The surface this antibody Fv covers on the PsiF repeat-containing protein from Bradyrhizobium is mostly helical, with some adjoining loop, and mixes aromatic, polar and charged side chains. All structures and binding effects here are model predictions, not experimental findings.

Target: MTLDEVVDTINKQKSCESAMKVFQDCQLTASGDVQLGAAVEKKCEADFMPGLNTAQQQAYKREMRVCDQKYRNKSGTMYLSFAAFCRAEVAQRYSQRALKAAGPKAR

Starting Fv: VH: QITLKESGPTLVKPTQTLTLTCTFSGFSLNTKAISVSWIRQPPGKALEWLASIFWEDEKVNNPSLKSRLTVTKDTSKNQVVLTMTNMDPVDTATYYCARRSFLVLQPEDVFVWGQGTLVTVSS VL: DIQMTQSPSSLSTSVGDRVTITCRASQGTPLDLAWYQQKPGKAPKLLIYAADILASGVASRFSGSGSGTDFTFTISSLQPEDVATYFCQQYDFFKFTFGQGTKLEIK

This is the structural model for those sequences.
Amino acid sequence: MTLDEVVDTINKQKSCESAMKVFQDCQLTASGDVQLGAAVEKKCEADFMPGLNTAQQQAYKREMRVCDQKYRNKSGTMYLSFAAFCRAEVAQRYSQRALKAAGPKAR
Amino acid sequence: QITLKESGPTLVKPTQTLTLTCTFSGFSLNTKAISVSWIRQPPGKALEWLASIFWEDEKVNNPSLKSRLTVTKDTSKNQVVLTMTNMDPVDTATYYCARRSFLVLQPEDVFVWGQGTLVTVSS
Amino acid sequence: DIQMTQSPSSLSTSVGDRVTITCRASQGTPLDLAWYQQKPGKAPKLLIYAADILASGVASRFSGSGSGTDFTFTISSLQPEDVATYFCQQYDFFKFTFGQGTKLEIK
Repeated sequence: MTLDEVVDTINKQKSCESAMKVFQDCQLTASGDVQLGAAVEKKCEADFMPGLNTAQQQAYKREMRVCDQKYRNKSGTMYLSFAAFCRAEVAQRYSQRALKAAGPKAR
Repeated sequence: QITLKESGPTLVKPTQTLTLTCTFSGFSLNTKAISVSWIRQPPGKALEWLASIFWEDEKVNNPSLKSRLTVTKDTSKNQVVLTMTNMDPVDTATYYCARRSFLVLQPEDVFVWGQGTLVTVSS
Repeated sequence: DIQMTQSPSSLSTSVGDRVTITCRASQGTPLDLAWYQQKPGKAPKLLIYAADILASGVASRFSGSGSGTDFTFTISSLQPEDVATYFCQQYDFFKFTFGQGTKLEIK
């Protein structure tokens, strides 16, 4: 599958969890992981972002910055993938909290 | 279901090279965002991480043991192999392999451990 | 490398008591900290990951908290089956480091 086809597949997922699975199973390059991770982030953000106040949005952005900073000075192509994975997991964590707060039926 | 099992010799003489094999099922070594790690535990002591190998054959070794360790994978056999040179009685430990996911879909998938194998180093 | 200092090294207390175990990282880490239970002759059992997320099938009396350098593991009401050694694991980046363990016994 091409990068565009995988992005389209992620965007068609019904949940953050299934989008994460598509991302995990994909066999693309490290630069592709940046684009795929961003698509997963957007998918997961739909579950929680409308419900965050300003302070909570700043906390989310800080956690995302931590992901980028962990790998900023690392050499090798794999660090792009790790930053993308870190960011996607932060978004997933926020999505899971929002879905849990809505009750078992939301899952 | 993801499972891992360690195999290899249970007794090794000092100075010999230890070779351990981690055989797994329920995932592919080519699965993105995973690693397989070797960890050991001397009797009654803390766990010590030895090395990790990633889905793209990248490897990281514990710096204190760096020159002694080699980790390889055989995707066709679903195996990861640890080689550790110049064994000494202080290396007597239970050796575990474990799978880590960097993209956590389910809590039980974060870390999956093998049952471990005891390796004794003595004359 | 990040070193984990765990305290106490052993603890003897009564059924029903609250148990608290701490780990301190030599450097600040993200929330990549796990807690394990280990019984003699067994592989470690994951209880908590990402500092405060309960692993699947783990009793709700177990909890974790903390960030940066200071992390806490709590058993809200000790049960007889909780006799074991408990330890933390830092799994940030590519490396793992483990706390020395706390042997928990019942009086």

Binder residues are marked HC or LC, for heavy or light chain, and numbered sequentially along each. Unmarked residues are the target's. Each trial was built on the best design so far, the reference.

The first trial was HC p.Leu105Tyr + LC p.Pro30Tyr. The leucine had rested on Met20 and Lys21, the proline on Val66. With these swaps, predicted binding appeared enhanced, and the variant became the reference. In a shifted pose, HC Tyr105 lay against Glu89 and Arg93, while LC Tyr30 spanned Val66 and Lys70. Aromatic rings pack well along long charged side chains, so either may have helped.

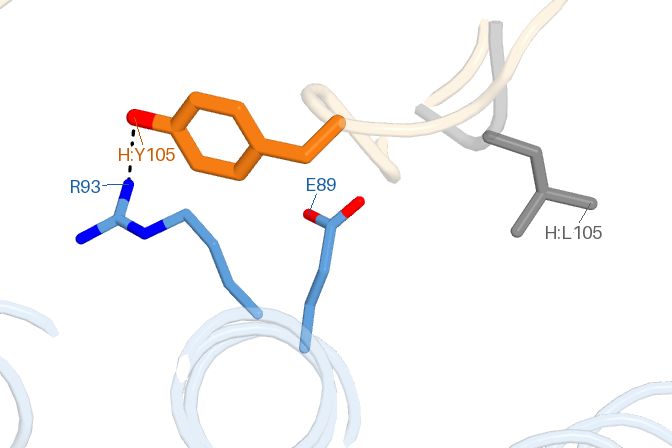
HC p.Leu105Tyr near Glu89 and Arg93, with the old side chain gray, the new orange and target residues blue. Throughout, dashed lines are the polar contacts of just the one model drawn; the discussion ignores those that don't recur across predictions.

HC p.Phe102Arg + LC p.Asp32Ile replaced a ring touching Phe82 and a salt bridge to Lys70. Calculations indicated that the pair strongly disfavored complex formation. No reliable pose emerged; charge beside an aromatic surface and the missing bridge were both plausible causes.

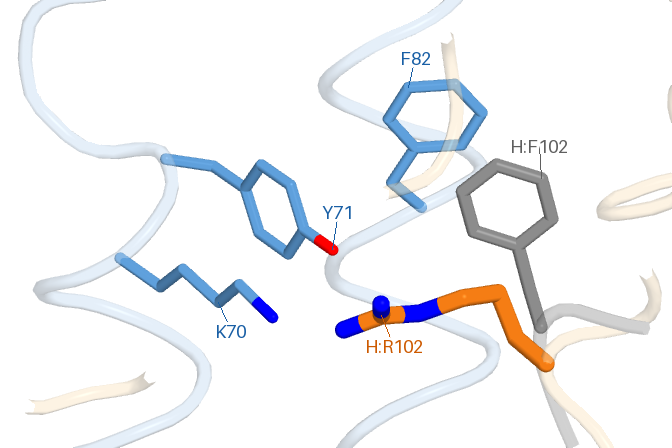
HC p.Phe102Arg overlaid on the reference pose, near Lys70, Tyr71 and Phe82.

HC p.Lys32Ala + HC p.Glu56Ser removed a lysine that paired with Asp33 and contacted Gln24, Leu28 and Phe85, plus a glutamate close to Asp33. Modelled binding was judged worse than the reference's. The pose moved and both new residues only grazed the target. Losing the lysine probably outweighed any relief of charge repulsion.

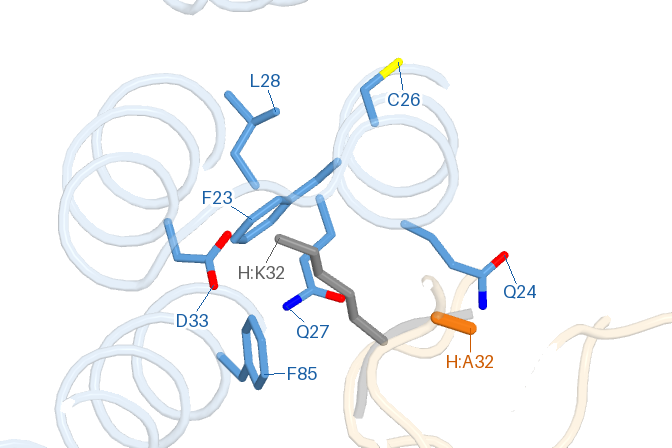
HC p.Lys32Ala near Gln24, Asp33 and Phe85.

In HC p.Val104Glu + LC p.Phe93Asp, the valine's backbone had hydrogen-bonded to Glu89, and the phenylalanine had touched Lys70, Tyr71 and Lys74. Predicted affinity slipped. The backbone bond survived and LC Asp93 paired with Lys74, but placing an acid near Glu89 may have cost more.

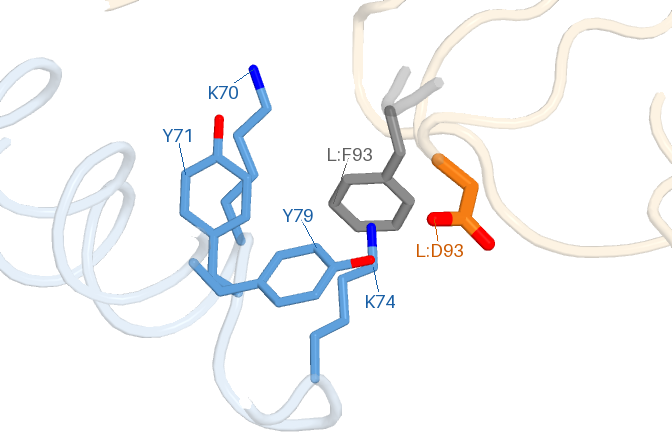
LC p.Phe93Asp near Lys70, Tyr71 and Lys74.

HC p.Val104Met + LC p.Phe93Tyr revisited those same contacts. Once they were introduced, the computed interaction weakened sharply. The methionine lay on Glu89 and the tyrosine on Lys70, but the binder shifted and HC Tyr105 lost Glu89 and Arg93, a likely source of the penalty.

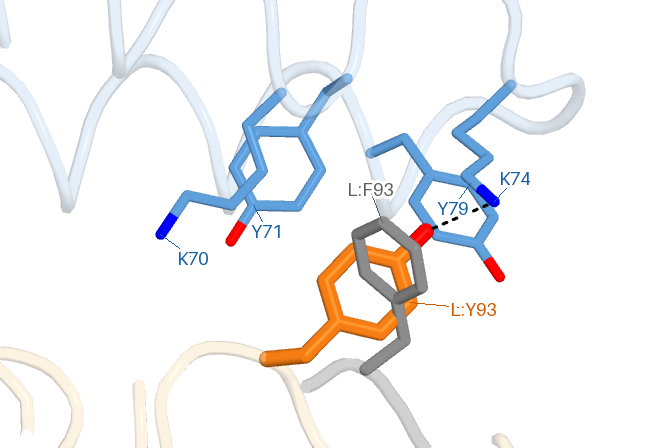
LC p.Phe93Tyr near Lys70, Tyr71 and Lys74.

HC p.Tyr105Ser + LC p.Phe94Val removed one ring from Glu89 and Arg93 and another from Tyr79 and Phe82. The prediction was that binding went down. The serine met Lys21 and Gln24 in an altered pose, and the valine kept only Phe82, suggesting that the smaller residues covered too little.

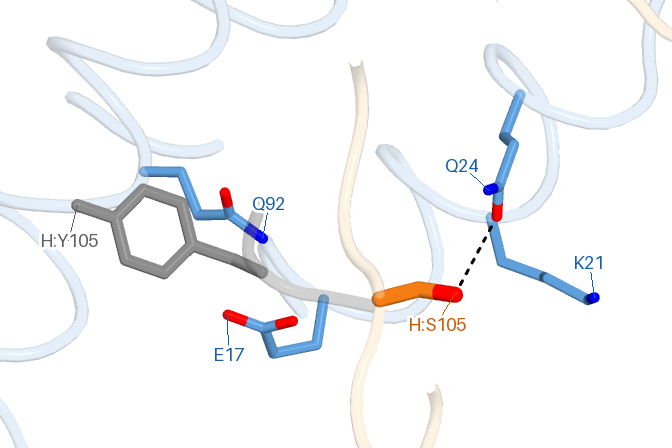
HC p.Tyr105Ser near Lys21 and Gln24.

HC p.Thr31Ser + HC p.Val104Arg changed a threonine lying on Gln24 and the valine bonded to Glu89. Predicted binding appeared greatly diminished. The arginine added hydrogen bonds to Gln92 and Gln96, but the pose moved and the first HC loop lost backbone bonds to Gln24 and Gln27, apparently a poor exchange.

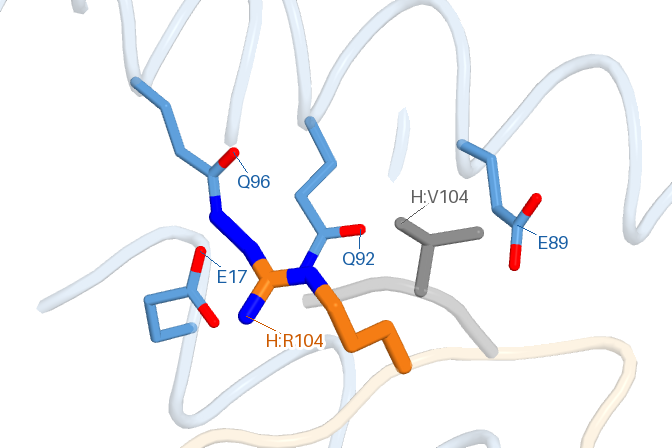
HC p.Val104Arg near Glu89, Gln92 and Gln96.

HC p.Trp55Tyr + LC p.Asp32Tyr altered a contact with Phe82 and the salt bridge to Lys70. By calculation, complex formation was heavily disfavored. There was no dependable pose to explain why, although the earlier removal of LC Asp32 had ended similarly.

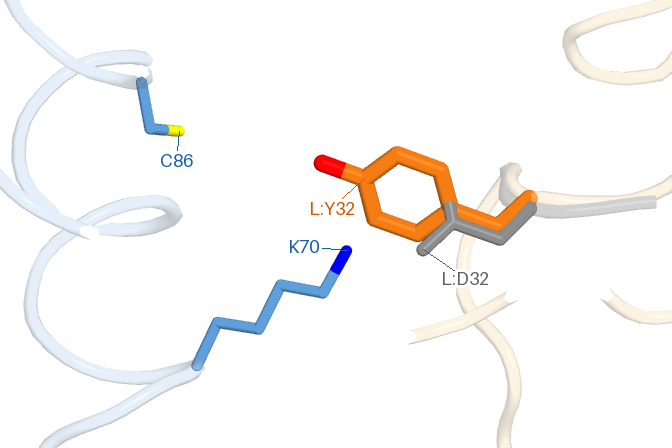
LC p.Asp32Tyr overlaid on the reference pose, near Lys70 and Cys86.

In HC p.Gln106His + LC p.Tyr30Gln, the glutamine had hydrogen-bonded to Glu89 and Gln92, and the tyrosine had covered Val66 and Lys70. Modelled binding was judged far worse. The binder shifted and both replacements merely brushed the target, so either loss could have been responsible.

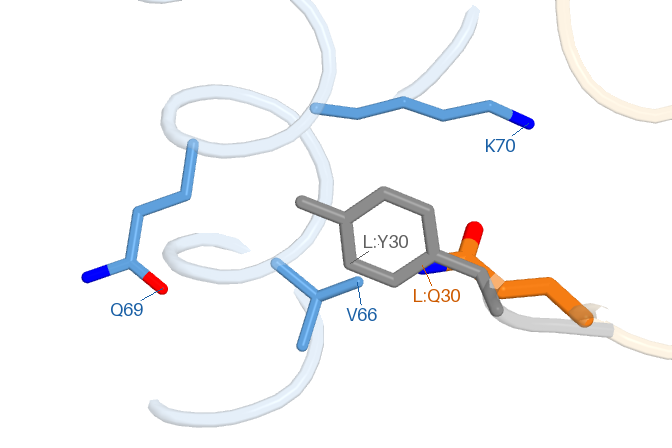
LC p.Tyr30Gln near Val66, Gln69 and Lys70.

HC p.Leu103Asp + HC p.Tyr105Lys put charges where leucine had touched Gln24, Phe85 and Glu89, and tyrosine Glu89 and Arg93. Predicted affinity fell steeply. No pose could be trusted, but an aspartate would presumably sit badly between Phe85 and acidic Glu89.

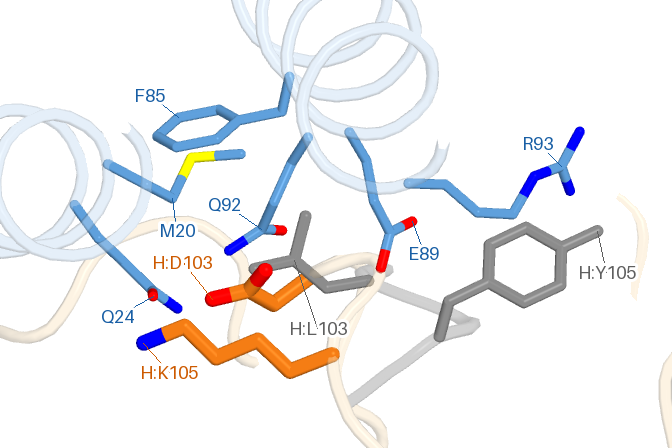
HC p.Leu103Asp + HC p.Tyr105Lys overlaid on the reference pose, near Phe85, Glu89 and Arg93.

HC p.Leu103Asp + LC p.Asp92Asn repeated that leucine swap and changed an aspartate that only skimmed Lys70. The computed interaction weakened severely, again without a credible pose. The shared swap was the likelier culprit, though it was never tried alone.

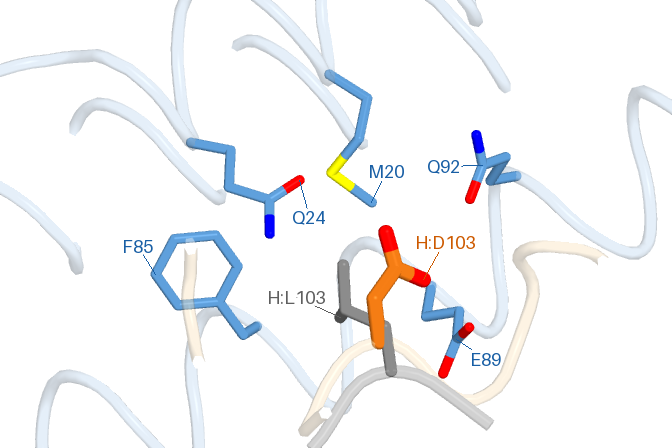
HC p.Leu103Asp overlaid on the reference pose, near Gln24, Phe85 and Glu89.

LC p.Phe93Ser + LC p.Lys95Ser replaced the ring on Lys70, Tyr71 and Lys74 and a lysine with no lasting target contact. Predicted binding went up, making this the reference. LC Ser93 hydrogen-bonded to Lys74, while LC Ser95 found no steady partner. The new bond may have helped, as might less positive charge near the target's lysines.

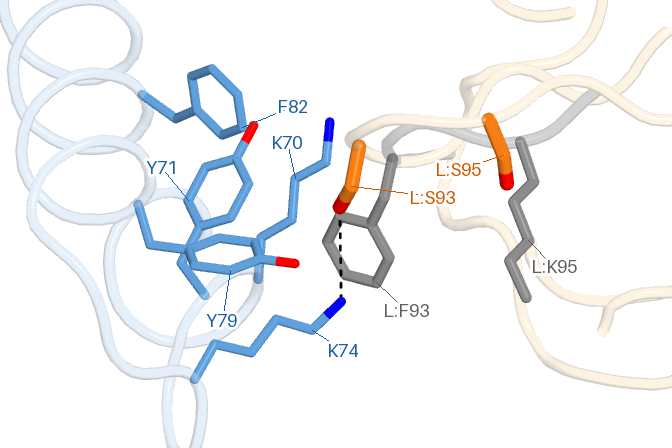
LC p.Phe93Ser + LC p.Lys95Ser with Lys70, Tyr71 and Lys74.

Next came HC p.Glu56Tyr + LC p.Phe94Met. The glutamate by then touched Thr29, Ala30 and Met78, and the phenylalanine Met78, Tyr79 and Phe82. Modelled binding appeared greatly enhanced, and both swaps entered the reference. The methionine kept the same partners, whereas the tyrosine lay along Gln27 to Ala30 and Met78, hydrogen-bonding to Asp33 and the Thr29 backbone. That broader fit, without an acid near Asp33, offered a plausible explanation, though neither swap was isolated.

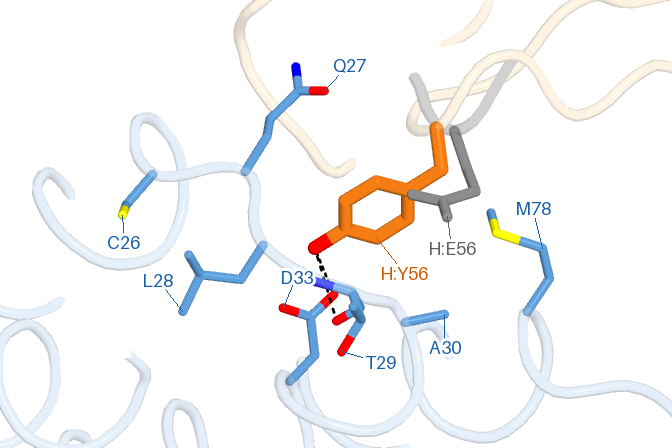
HC p.Glu56Tyr near Gln27 to Ala30, Asp33 and Met78.

In HC p.Leu29Arg + HC p.Glu58Ile, the leucine's backbone had bonded to Gln27 and the glutamate had touched Met78. Calculations indicated that complex formation was strongly disfavored. The isoleucine added Phe82, but the arginine held no steady contact, and in the shifted pose HC Lys32 lost Phe23. The leucine may have supported its loop's shape.

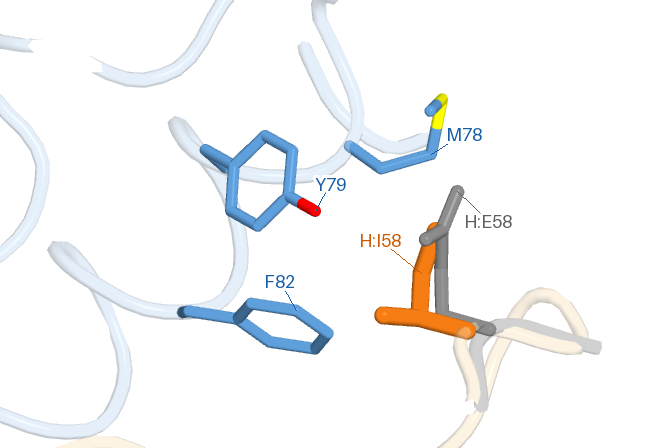
HC p.Glu58Ile near Met78, Tyr79 and Phe82.

HC p.Lys32Ala + HC p.Tyr56Thr changed two partners of Asp33 that also contacted the loop around Gln27. Predicted binding was judged far worse. The alanine retained Gln24 and Phe85, the threonine only Met78. Losing the bonds to Asp33 and the nearby target backbone probably accounted for it.

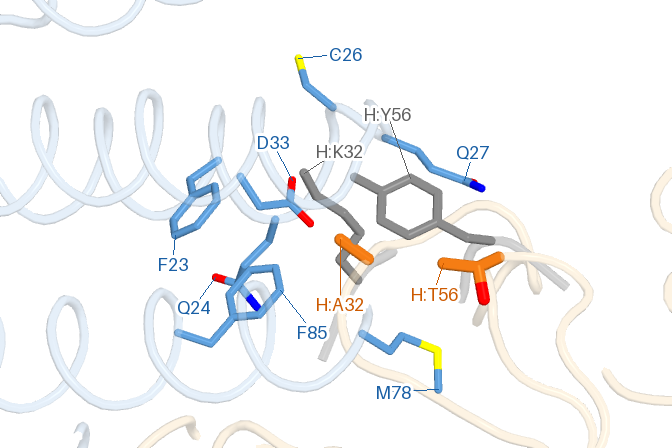
HC p.Lys32Ala + HC p.Tyr56Thr near Gln24, Asp33, Met78 and Phe85.

HC p.Tyr105His + LC p.Asp32Val exchanged the ring on Glu89 and Arg93 and the acid paired with Lys70. Expected affinity slipped. The pose changed, with the histidine over Glu17, Met20, Lys21 and Gln24 and the valine scarcely reaching Lys70. The new contacts apparently did not repay those lost.

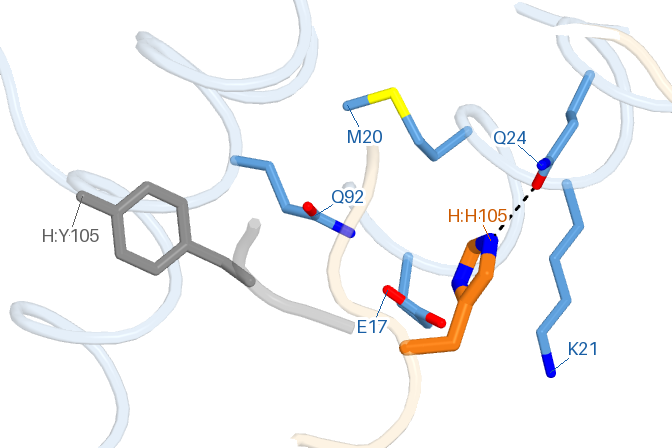
HC p.Tyr105His near Glu17, Met20, Lys21 and Gln24.

HC p.Leu29Tyr + HC p.Phe54Leu replaced the leucine bonded to Gln27 and a ring on Phe82. The computed interaction weakened greatly. The tyrosine lost the backbone bond, while HC Leu54 touched Met78 and Phe82. These modest changes did not explain so large a drop.

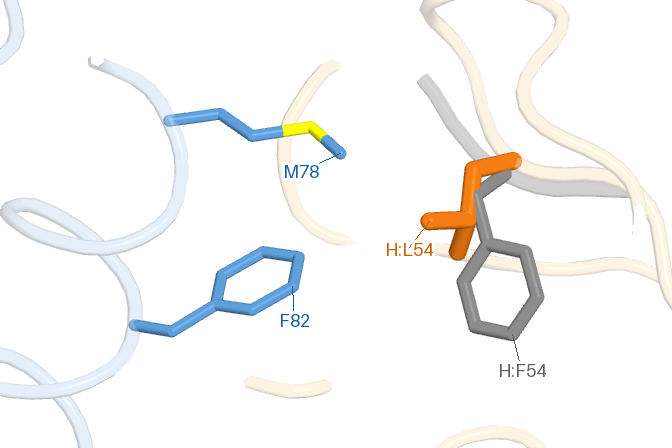
HC p.Phe54Leu near Met78 and Phe82.

In HC p.Asn30Ser + HC p.Lys32Ala, the asparagine's backbone had bonded to Gln27, and the lysine had bonded to Phe23, Gln24, Cys26 and Asp33. Predicted binding was far down. The pose shifted, the serine lost steady contact and the alanine only grazed Gln27. Their neighbors lost contacts too, suggesting that this loop engaged as a unit.

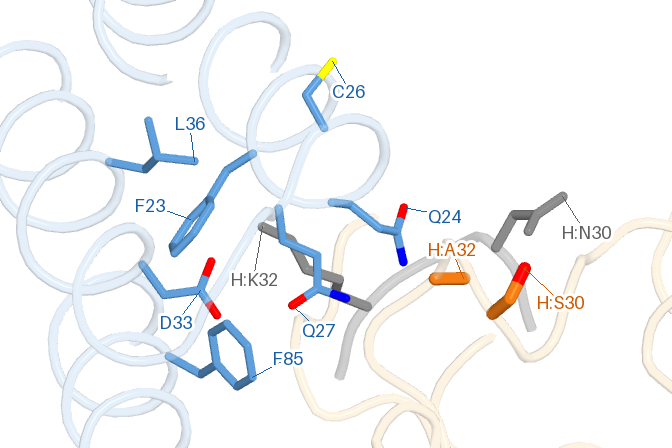
HC p.Asn30Ser + HC p.Lys32Ala near Gln24, Gln27 and Asp33.

The best design overall carried HC p.Glu56Tyr + HC p.Leu105Tyr + LC p.Pro30Tyr + LC p.Phe93Ser + LC p.Phe94Met + LC p.Lys95Ser. Its interface was confidently modelled, and it was predicted to bind far better than the start.

Final Fv: VH: QITLKESGPTLVKPTQTLTLTCTFSGFSLNTKAISVSWIRQPPGKALEWLASIFWYDEKVNNPSLKSRLTVTKDTSKNQVVLTMTNMDPVDTATYYCARRSFLVYQPEDVFVWGQGTLVTVSS VL: DIQMTQSPSSLSTSVGDRVTITCRASQGTYLDLAWYQQKPGKAPKLLIYAADILASGVASRFSGSGSGTDFTFTISSLQPEDVATYFCQQYDSMSFTFGQGTKLEIK

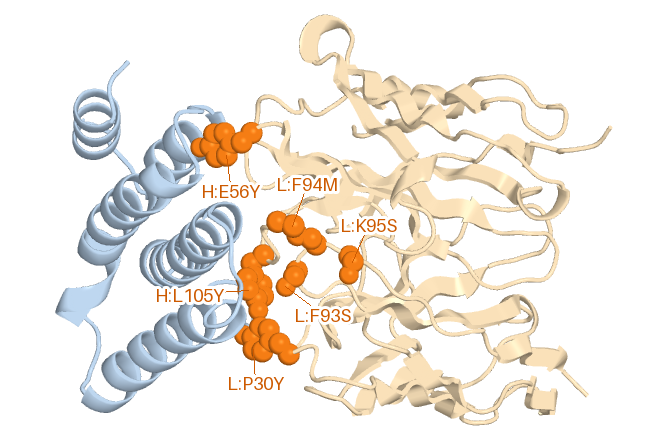
The final complex, with the target pale blue, the binder pale orange and side chains changed from the start as orange spheres.

Because swaps came in pairs, preferences at single positions remained inferences. Around Asp33 and the adjacent target loop, the predictions favored the positive charge of HC Lys32, the hydrogen-bonding ring of HC Tyr56, and backbone bonds from HC Leu29 and HC Asn30. Over Met78, Phe82 and Phe85 they favored nonpolar cover from HC Phe54, HC Trp55, HC Phe102, HC Leu103 and LC Met94. Near Glu89 they preferred compact HC Val104, aromatic HC Tyr105 and the amide of HC Gln106. Lys70 was best met by aromatic LC Tyr30 and acidic LC Asp32, and Lys74 by small, polar LC Ser93. The predictions argued against adding charge over the aromatic patch, placing acids beside Asp33 or Glu89, breaking the salt bridges to Asp33 and Lys70, and gaining local contacts at the expense of the first HC loop.